The starting design is a 115-residue nanobody set against a toxin from Pseudomonadota.

Target sequence: MARKLIRWSPEKDRNLRSDPGRLGIGLRDCARVIIAGQILADIPNPNYPNQRMFVIAIRDYAFAVPYIEENGSIFLKTAFPSRKLTAIYLRRQ

Starting design: QLQLVESGGGLVQAGGSMRLSCAASRNFGRVFLGWHRQAPGKQRELVAKIFFTFTRAADSVKGRFTISRDNTKNTVYLQMNSLKVEDTAVYYCAASYDFPAPSYWGQGTQVTVSS

Computed backbone of the complex, before any changes:
């Protein structure tokens, strides 16, 4: 089985980490969770037909992580917290 | 429609090793694959899962059990080492495409660990 590499833009990662709406979470943080196999779901991105999204948990929130497959690797495009996905996957009481 | 068939179960002494196999009727692709188990009187629980090359094992088996896949043979494996009597259960191969309940299950294979 060929090993998939996971990649992302360092500039996008820095921009996301500096955005207060992202809880200080960047793509390298998302990649660590994905590499550890802590993937809650893999779902289509309805706005971009060539993209799918990982659903992962970080700090009690579900994050959507749009990605593409290219050249035998996974490229993470962005990440954002989702209240809808948090309710579905993490269930707040 | 994906069909899953487990094999490799049986009787093994504690401390021993065993490998389970799960053959799929078609290429896996972008599918969550996993092994679950159900001991008598207990709820079915996740043992290990794999998506692409990314894996995770349940805490109770971490370091002892390894999940892997061979896409050329459409097969997922569970290598079980250092087996304990507590590992006795029916083991099920499972697949999920989307949200988290597995959509497809194998028929199960019995693993019995004797002291």
């Amino acid at each position: 089985m060929a090993r998939k590499l996971i990649r992302w833009s360092p500039e996008k990662d820095r921009n996301l980490r500096s955005d207060p709406g992202r809880l200080g979470i960047g793509l390298r943080d998302c990649a660590r969770v994905i590499i550890a196999g802590q993937i809650l779901a893999d779902i289509p991105n309805p706005n971009y037909p060539n993209q799918r999204m990982f659903v992962i948990a970080i700090r009690d929130y579900a994050f959507a992580v749009p990605y593409i497959e290219e050249n035998g690797s996974i490229f993470l495009k962005t990440a954002f917290p989702s209240r809808k996905l948090t309710a579905i996957y993490l269930r707040r009481q | 429609q994906l069909q899953l068939v487990e094999s490799g179960g049986g009787l093994v002494q504690a401390g021993g090793s065993m490998r389970l196999s799960c053959a799929a009727s078609r290429n896996f692709g972008r599918v969550f694959l996993g092994w679950h188990r159900q001991a008598p009187g207990k709820q079915r629980e996740l043992v290990a899962k794999i998506f692409f090359t990314f894996t995770r094992a349940a805490d109770s088996v971490k370091g002892r059990f390894t999940i892997s896949r061979d896409n050329t043979k459409n097969t997922v494996y569970l290598q079980m080492n250092s087996l304990k009597v507590e590992d006795t259960a029916v083991y099920y191969c499972a697949a999920s495409y989307d949200f988290p309940a597995p959509s497809y299950w194998g028929q199960g294979t019995q693993v019995t660990v004797s002291s």

Every structure and outcome here is a prediction, and none rests on a binding measurement. Residues are numbered sequentially along each chain, not by an antibody scheme.

The binder leans heavily on its CDR2 loop. Its F51 lies against target I39, D42 and F54, its F52 against target E69 and I74, its own F54 against target I34, I35 and I74, and its R56 along target G37 and Q38. In CDR1, F32 covers target I39, A41 and D42, while R30 forms salt bridges with target D42 and E69 despite sitting near the positive target R52. From CDR3, F99 reaches target Y89.

Problem: What happens when F51Y adds a hydroxyl to a ring in the binder's CDR2?

Solution: The result is a predicted gain. Y51 still lies against target I39, D42 and F54, and now also hydrogen bonds to D42. Tyrosine probably suits this spot because it serves both the hydrophobic neighbours and the carboxylate. Binder R30 gives up its salt bridge with D42, but binder F52 reaches target F54, binder T53 hydrogen bonds to the backbone of target K4, and binder F54 meets K4 too. This variant becomes the current lead.

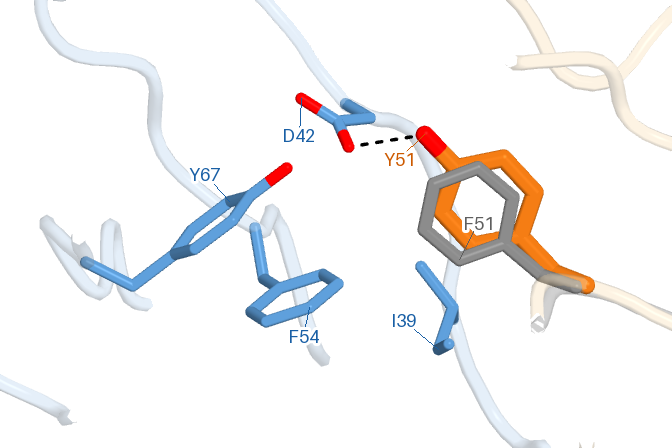
F51Y beside target I39, D42, F54 and Y67, with the old side chain gray, the new one orange and target residues blue. Each close-up shows one of several predicted models, with close polar atoms joined by dashes; the text counts only contacts that most of the models share.

Problem: How does the binder fare with Y97E, an acid in place of a CDR3 ring?

Solution: It suffers a predicted loss. Neither residue holds a steady contact with the target, so direct contacts do not explain it. The effect may be indirect: binder F52 leaves target E69, although binder R30 regains its bridge to target D42. Y97 stays.

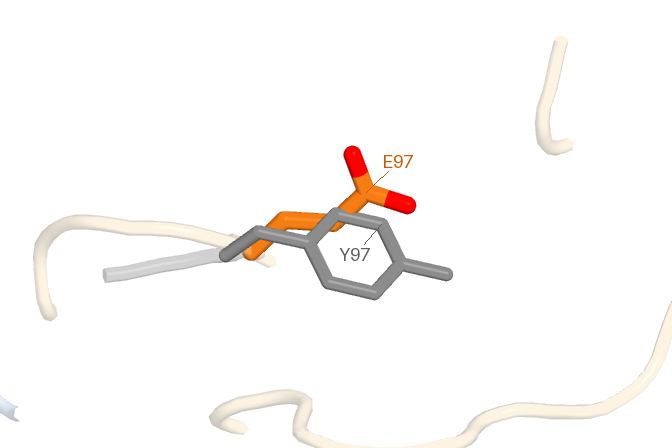
Y97E, with no target residue near enough to draw.

Problem: What follows from making F54P and R56Y together in CDR2?

Solution: A large predicted loss follows, and the variant cannot be placed reliably on the target. In the current lead, binder F54 nestles among target K4, I6, I34, I35 and I74, and R56 lies along target G37 and Q38. Proline would fill much less of that hydrophobic patch and could bend the loop, though either mutation may contribute.

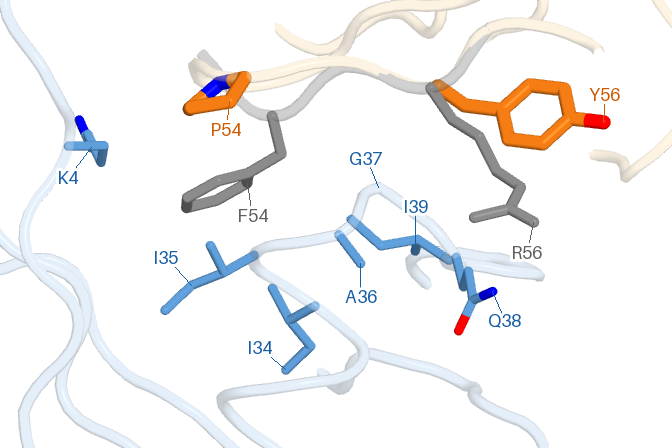
F54P and R56Y laid onto the earlier pose, near target K4, I34, I35, G37 and Q38.

Problem: Where do F32W in CDR1 and K49Y in CDR2 take the design?

Solution: They bring a large predicted loss, with no dependable binding arrangement. Binder F32 covers target I39, A41 and D42 in the current lead, while K49 only grazes target G37 and I39. Two bulkier side chains near I39 may crowd the interface, but their effects cannot be separated.

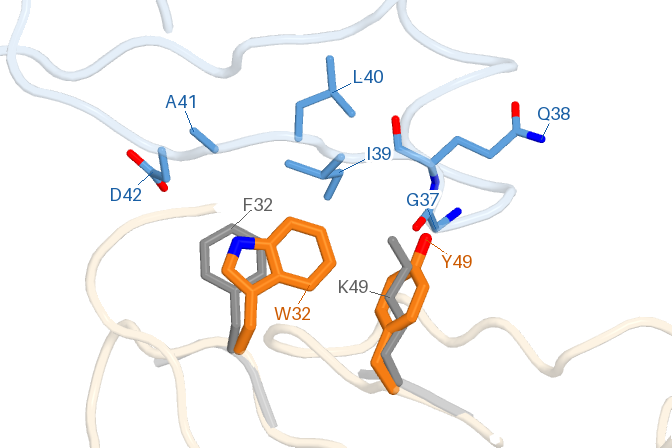
F32W and K49Y overlaid on the earlier pose, with target G37 through D42.

Problem: R30K exchanges one positive side chain for another in CDR1. What is the effect?

Solution: It is a predicted loss. K30 makes a salt bridge with target E69, but it remains near the like charge of target R52 without arginine's close contact there. Binder T53 and F54 also lose interactions with target K4. Arginine's flat guanidinium group may rest against another arginine in a way that lysine cannot copy.

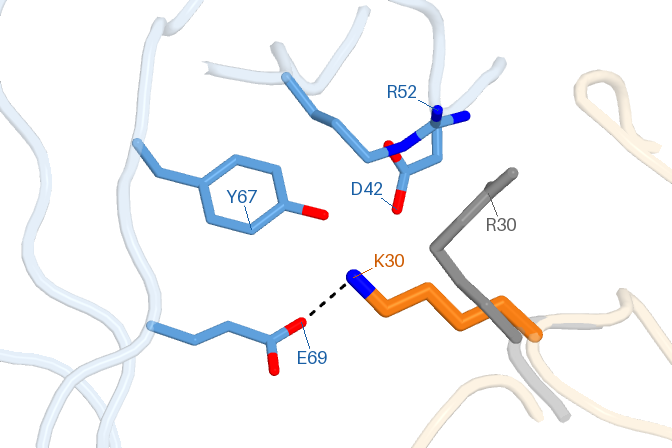
R30K among target D42, R52, Y67 and E69.

Problem: What does R56L, a hydrophobic residue for a charged one in CDR2, do?

Solution: The prediction hardly moves. L56 keeps the contact with target G37 and drops Q38, and binder D98 loses a salt bridge with target R52. A positive charge at position 56 seems dispensable, but the current lead stands.

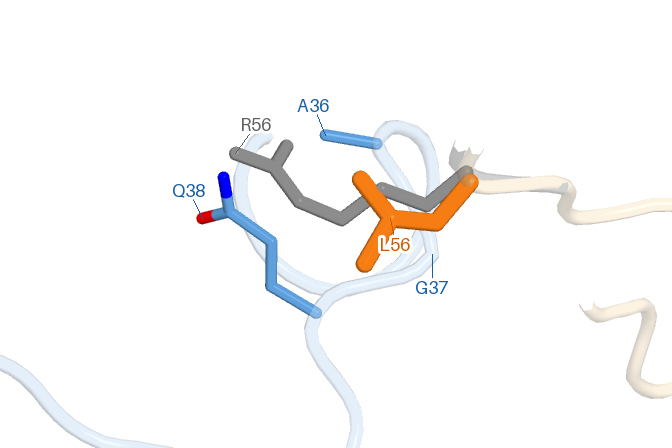
R56L next to target A36, G37 and Q38.

Problem: How does CDR3 respond to D98T combined with P100E?

Solution: The predicted loss is large. Binder D98 has a backbone hydrogen bond with target D42 and a salt bridge with target R52, whereas T98 rests on target Y89 instead. Binder P100 fits against target L40 and Y89, whereas E100 merely brushes Y89. Binder F32, F52 and F54 each shed a contact as well. Despite new contacts from binder R30 and F99, the pair appears to seat the whole binder less well.

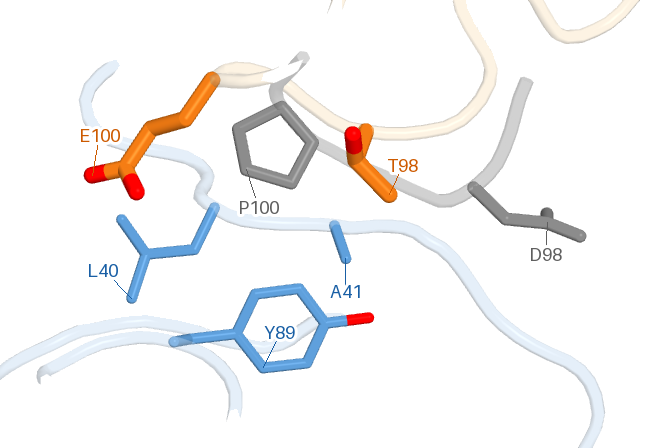
D98T and P100E near target L40, A41 and Y89, with the old binder laid onto the new pose.

Problem: F99G removes a CDR3 side chain altogether. What comes of it?

Solution: There is no clear predicted change. The ring's contact with target Y89 disappears, G99 just skims target L40, and binder D98 loses its bridge to target R52. A visible aromatic contact can apparently contribute little. The current lead keeps F99.

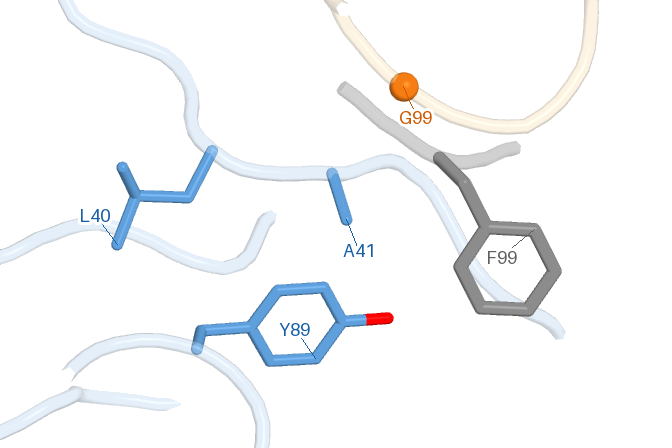
F99G with target L40, A41 and Y89.

Problem: What if the binder's CDR2 takes both F52M and F54E?

Solution: This variant shows a large predicted loss and finds no convincing position. In the current lead, binder F52 touches target K4, F54, E69 and I74, and binder F54 occupies the isoleucine-rich patch. Burying glutamate among isoleucines is a likely cost, although losing the F52 ring may matter too.

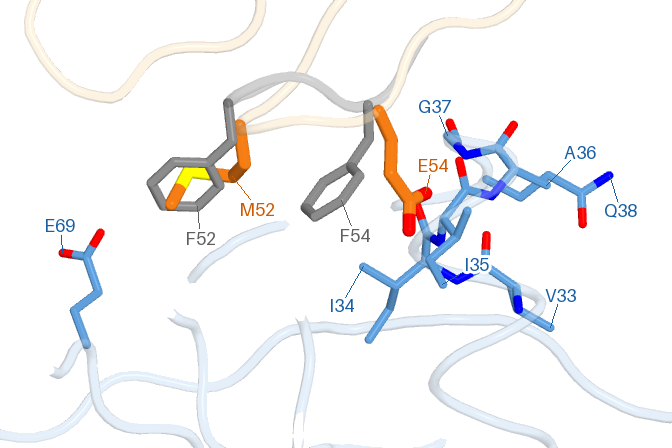
F52M and F54E laid onto the earlier pose, with target V33 through Q38 and E69.

Problem: Where does D98S, a neutral side chain for an acid in CDR3, leave the design?

Solution: Neither a gain nor a loss is predicted. S98 keeps the backbone hydrogen bond with target D42 but lacks the salt bridge with target R52, and binder F99 slips off target Y89. Those two missing contacts seem to count for little. The current lead retains D98.

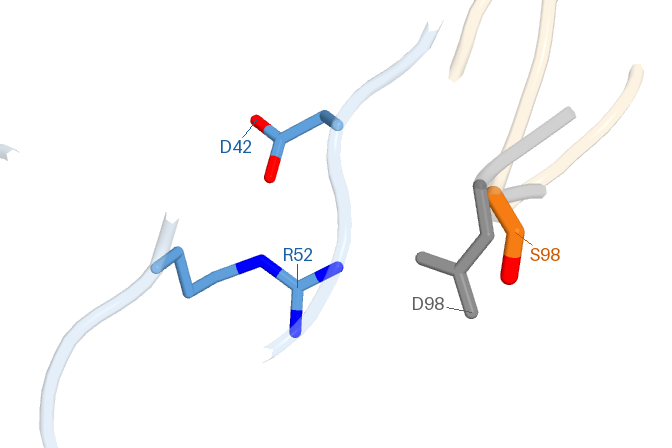
D98S beside target D42 and R52.

Problem: How does histidine serve in CDR1, through R30H?

Solution: It gives a large predicted loss, leaving the binder's placement uncertain. Histidine is shorter than arginine and mostly neutral, so it probably cannot reproduce the contact with target R52 or complement the nearby target acids D42 and E69. Removing a like-charge pairing does not automatically help.

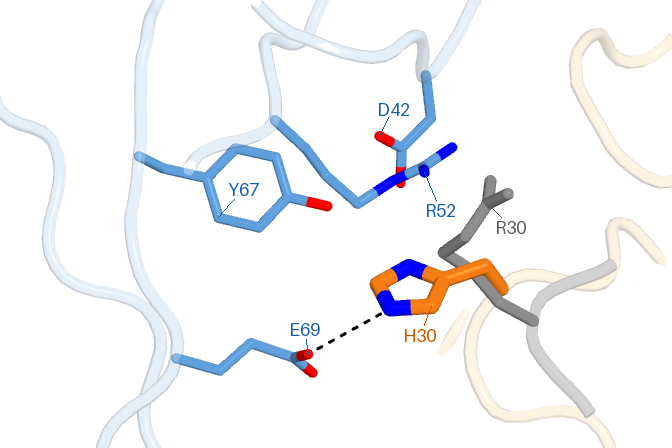
R30H with target D42, R52, Y67 and E69.

Problem: K49E reverses a charge in CDR2. How does that turn out?

Solution: A large loss is predicted, and no trustworthy complex emerges. Binder K49 makes only glancing contact with target G37 and I39, which does not explain so strong an effect. It may support the loop's shape or the local charge balance.

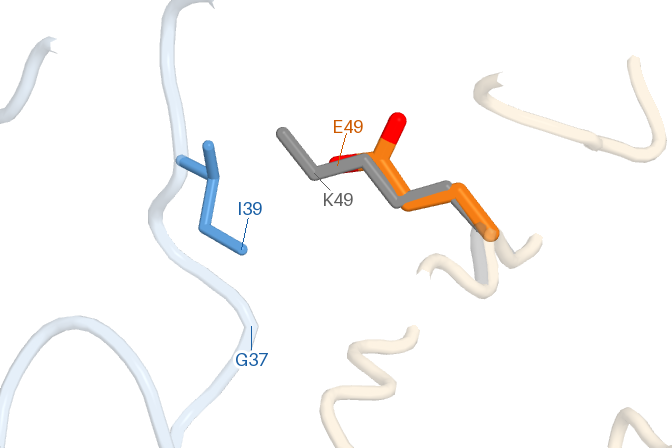
K49E overlaid on the earlier pose, beside target G37 and I39.

Problem: What does T53I, which replaces a small polar residue in CDR2, bring?

Solution: It brings a large predicted loss. T53 touches target M1 and K4 and hydrogen bonds to the K4 backbone, while I53 sits against target L5 without that bond. Binder F54 picks up target I39, but binder F52 parts from target K4, F54 and E69. Threonine probably helps hold the target's N-terminal segment and the neighbouring ring in register.

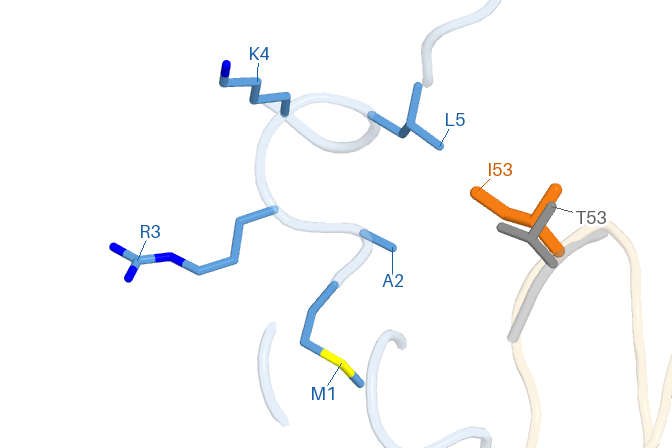
T53I alongside target M1 through L5.

Problem: What is the outcome of T55D in CDR2 together with D98Y in CDR3?

Solution: The variant is predicted to be about level with the current lead. D55, like T55, only skirts target I35, A36 and G37. Y98 trades the bonds to target D42 and R52 for faint contact with A41 and D42. New contacts from binder F54 to target I39 and binder N71 to target M1 may compensate. Neither mutation is kept.

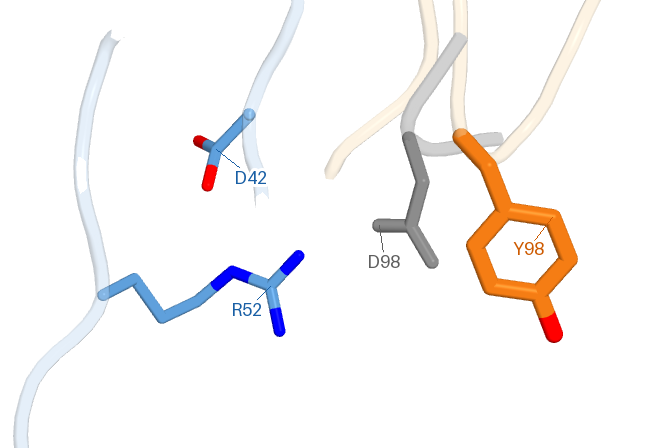
D98Y near target D42 and R52.

Problem: What results from F32Y in CDR1 paired with P100L in CDR3?

Solution: The pair produces a large predicted loss. Binder F32 covers target I39, A41 and D42, but Y32 holds no lasting contact. L100 only grazes target Y89, giving up proline's fit against L40 and Y89. Binder F99 gains target I39 and D42, while binder T53 and F54 lose interactions with target K4, and binder D98 its bridge to target R52. The interface seems to shift, and either mutation could be responsible.

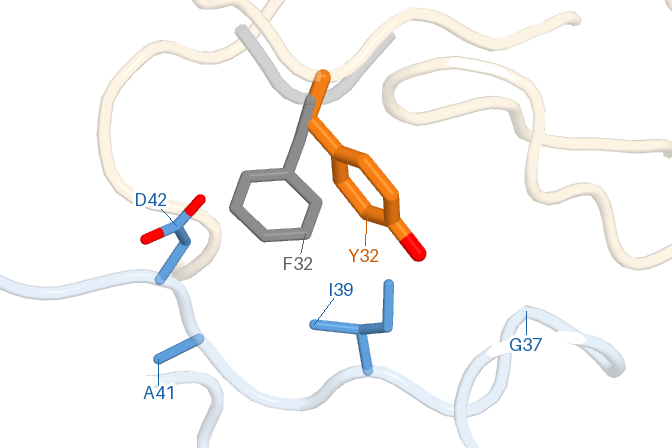
F32Y with target G37, I39, A41 and D42.

Problem: How does the design fare with R56N in CDR2 and S96R in CDR3?

Solution: It makes a predicted gain. N56 stays against target G37, gives up Q38 and hydrogen bonds to the backbone of target A36. Where S96 has no steady contact, the longer R96 donates a hydrogen bond to the backbone of target L40. Binder R30 recovers its salt bridge with target D42, while binder D98 loses its own with target R52. The two new backbone bonds plausibly help, though neither mutation is tested alone. Both are carried forward in the current lead.

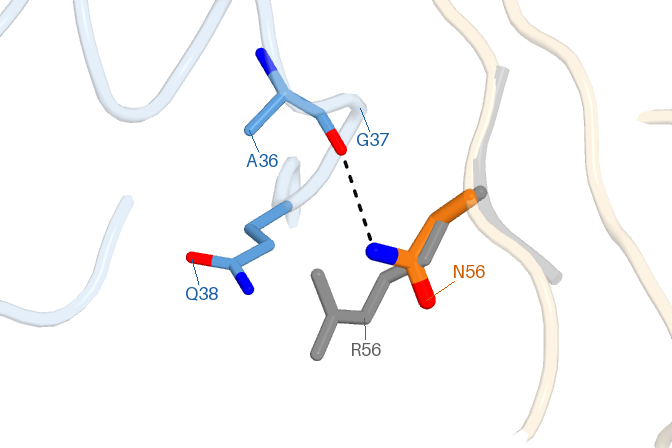
R56N next to target A36, G37 and Q38.

Problem: N56S shortens a polar side chain in CDR2. What is the effect?

Solution: The prediction is essentially unchanged. S56 lacks the hydrogen bond to target A36 and only brushes A36, G37 and Q38. That bond therefore seems dispensable, which hints that the preceding gain owes more to R96 or to the removal of R56. N56 stays.

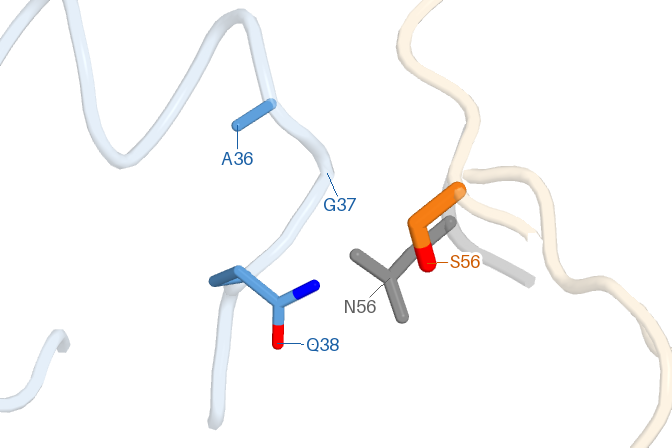
N56S beside target A36, G37 and Q38.

Problem: What comes of R30D in CDR1 together with N56Y in CDR2?

Solution: The predicted loss is large, and the variant has no reliable placement. In the current lead, binder R30 bridges to target D42 and E69, rests on R52 and hydrogen bonds to Y67, while binder N56 meets target A36 and G37. Aspartate would probably be repelled by the two acids, even with target R52 nearby. The bulk of Y56 may contribute too.

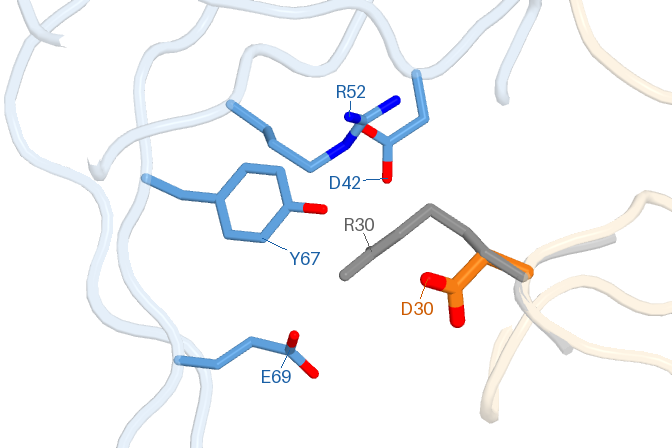
R30D laid onto the earlier pose, among target D42, R52, Y67 and E69.

The best design overall carries F51Y, R56N and S96R. It shows a large predicted gain over the start, with moderate confidence in the modelled interface.

Final design: QLQLVESGGGLVQAGGSMRLSCAASRNFGRVFLGWHRQAPGKQRELVAKIYFTFTNAADSVKGRFTISRDNTKNTVYLQMNSLKVEDTAVYYCAARYDFPAPSYWGQGTQVTVSS

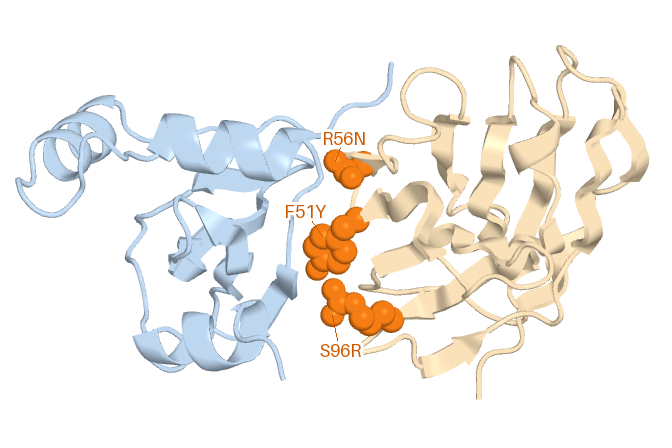
The whole final complex, with the target pale blue, the binder pale orange and the side chains that differ from the start as orange spheres.

Against this target, the predictions favor an aromatic core. Binder F32 covers target I39 and A41, binder F52 meets target F54 and I74, and binder F54 fills the patch around target I34 and I35, although these three are only ever mutated in pairs. Polar groups complete the fit: tyrosine at binder position 51 bonds to target D42, threonine at 53 holds the backbone of target K4, and arginine at 30 sits among target D42, R52, Y67 and E69. Arginine at binder position 96, reaching the backbone of target L40, is favored alongside asparagine or serine at 56. Binder positions 55, 56, 98 and 99 tolerate some change.

The predictions argue against lysine or histidine at binder position 30, isoleucine at 53, and glutamate at 49 or 97, even though those last two positions have little direct contact. On the less direct evidence of paired mutations, they also disfavor an acid at 30, a larger ring at 32, tyrosine at 56, removal of the rings at 52 and 54, and replacement of binder P100.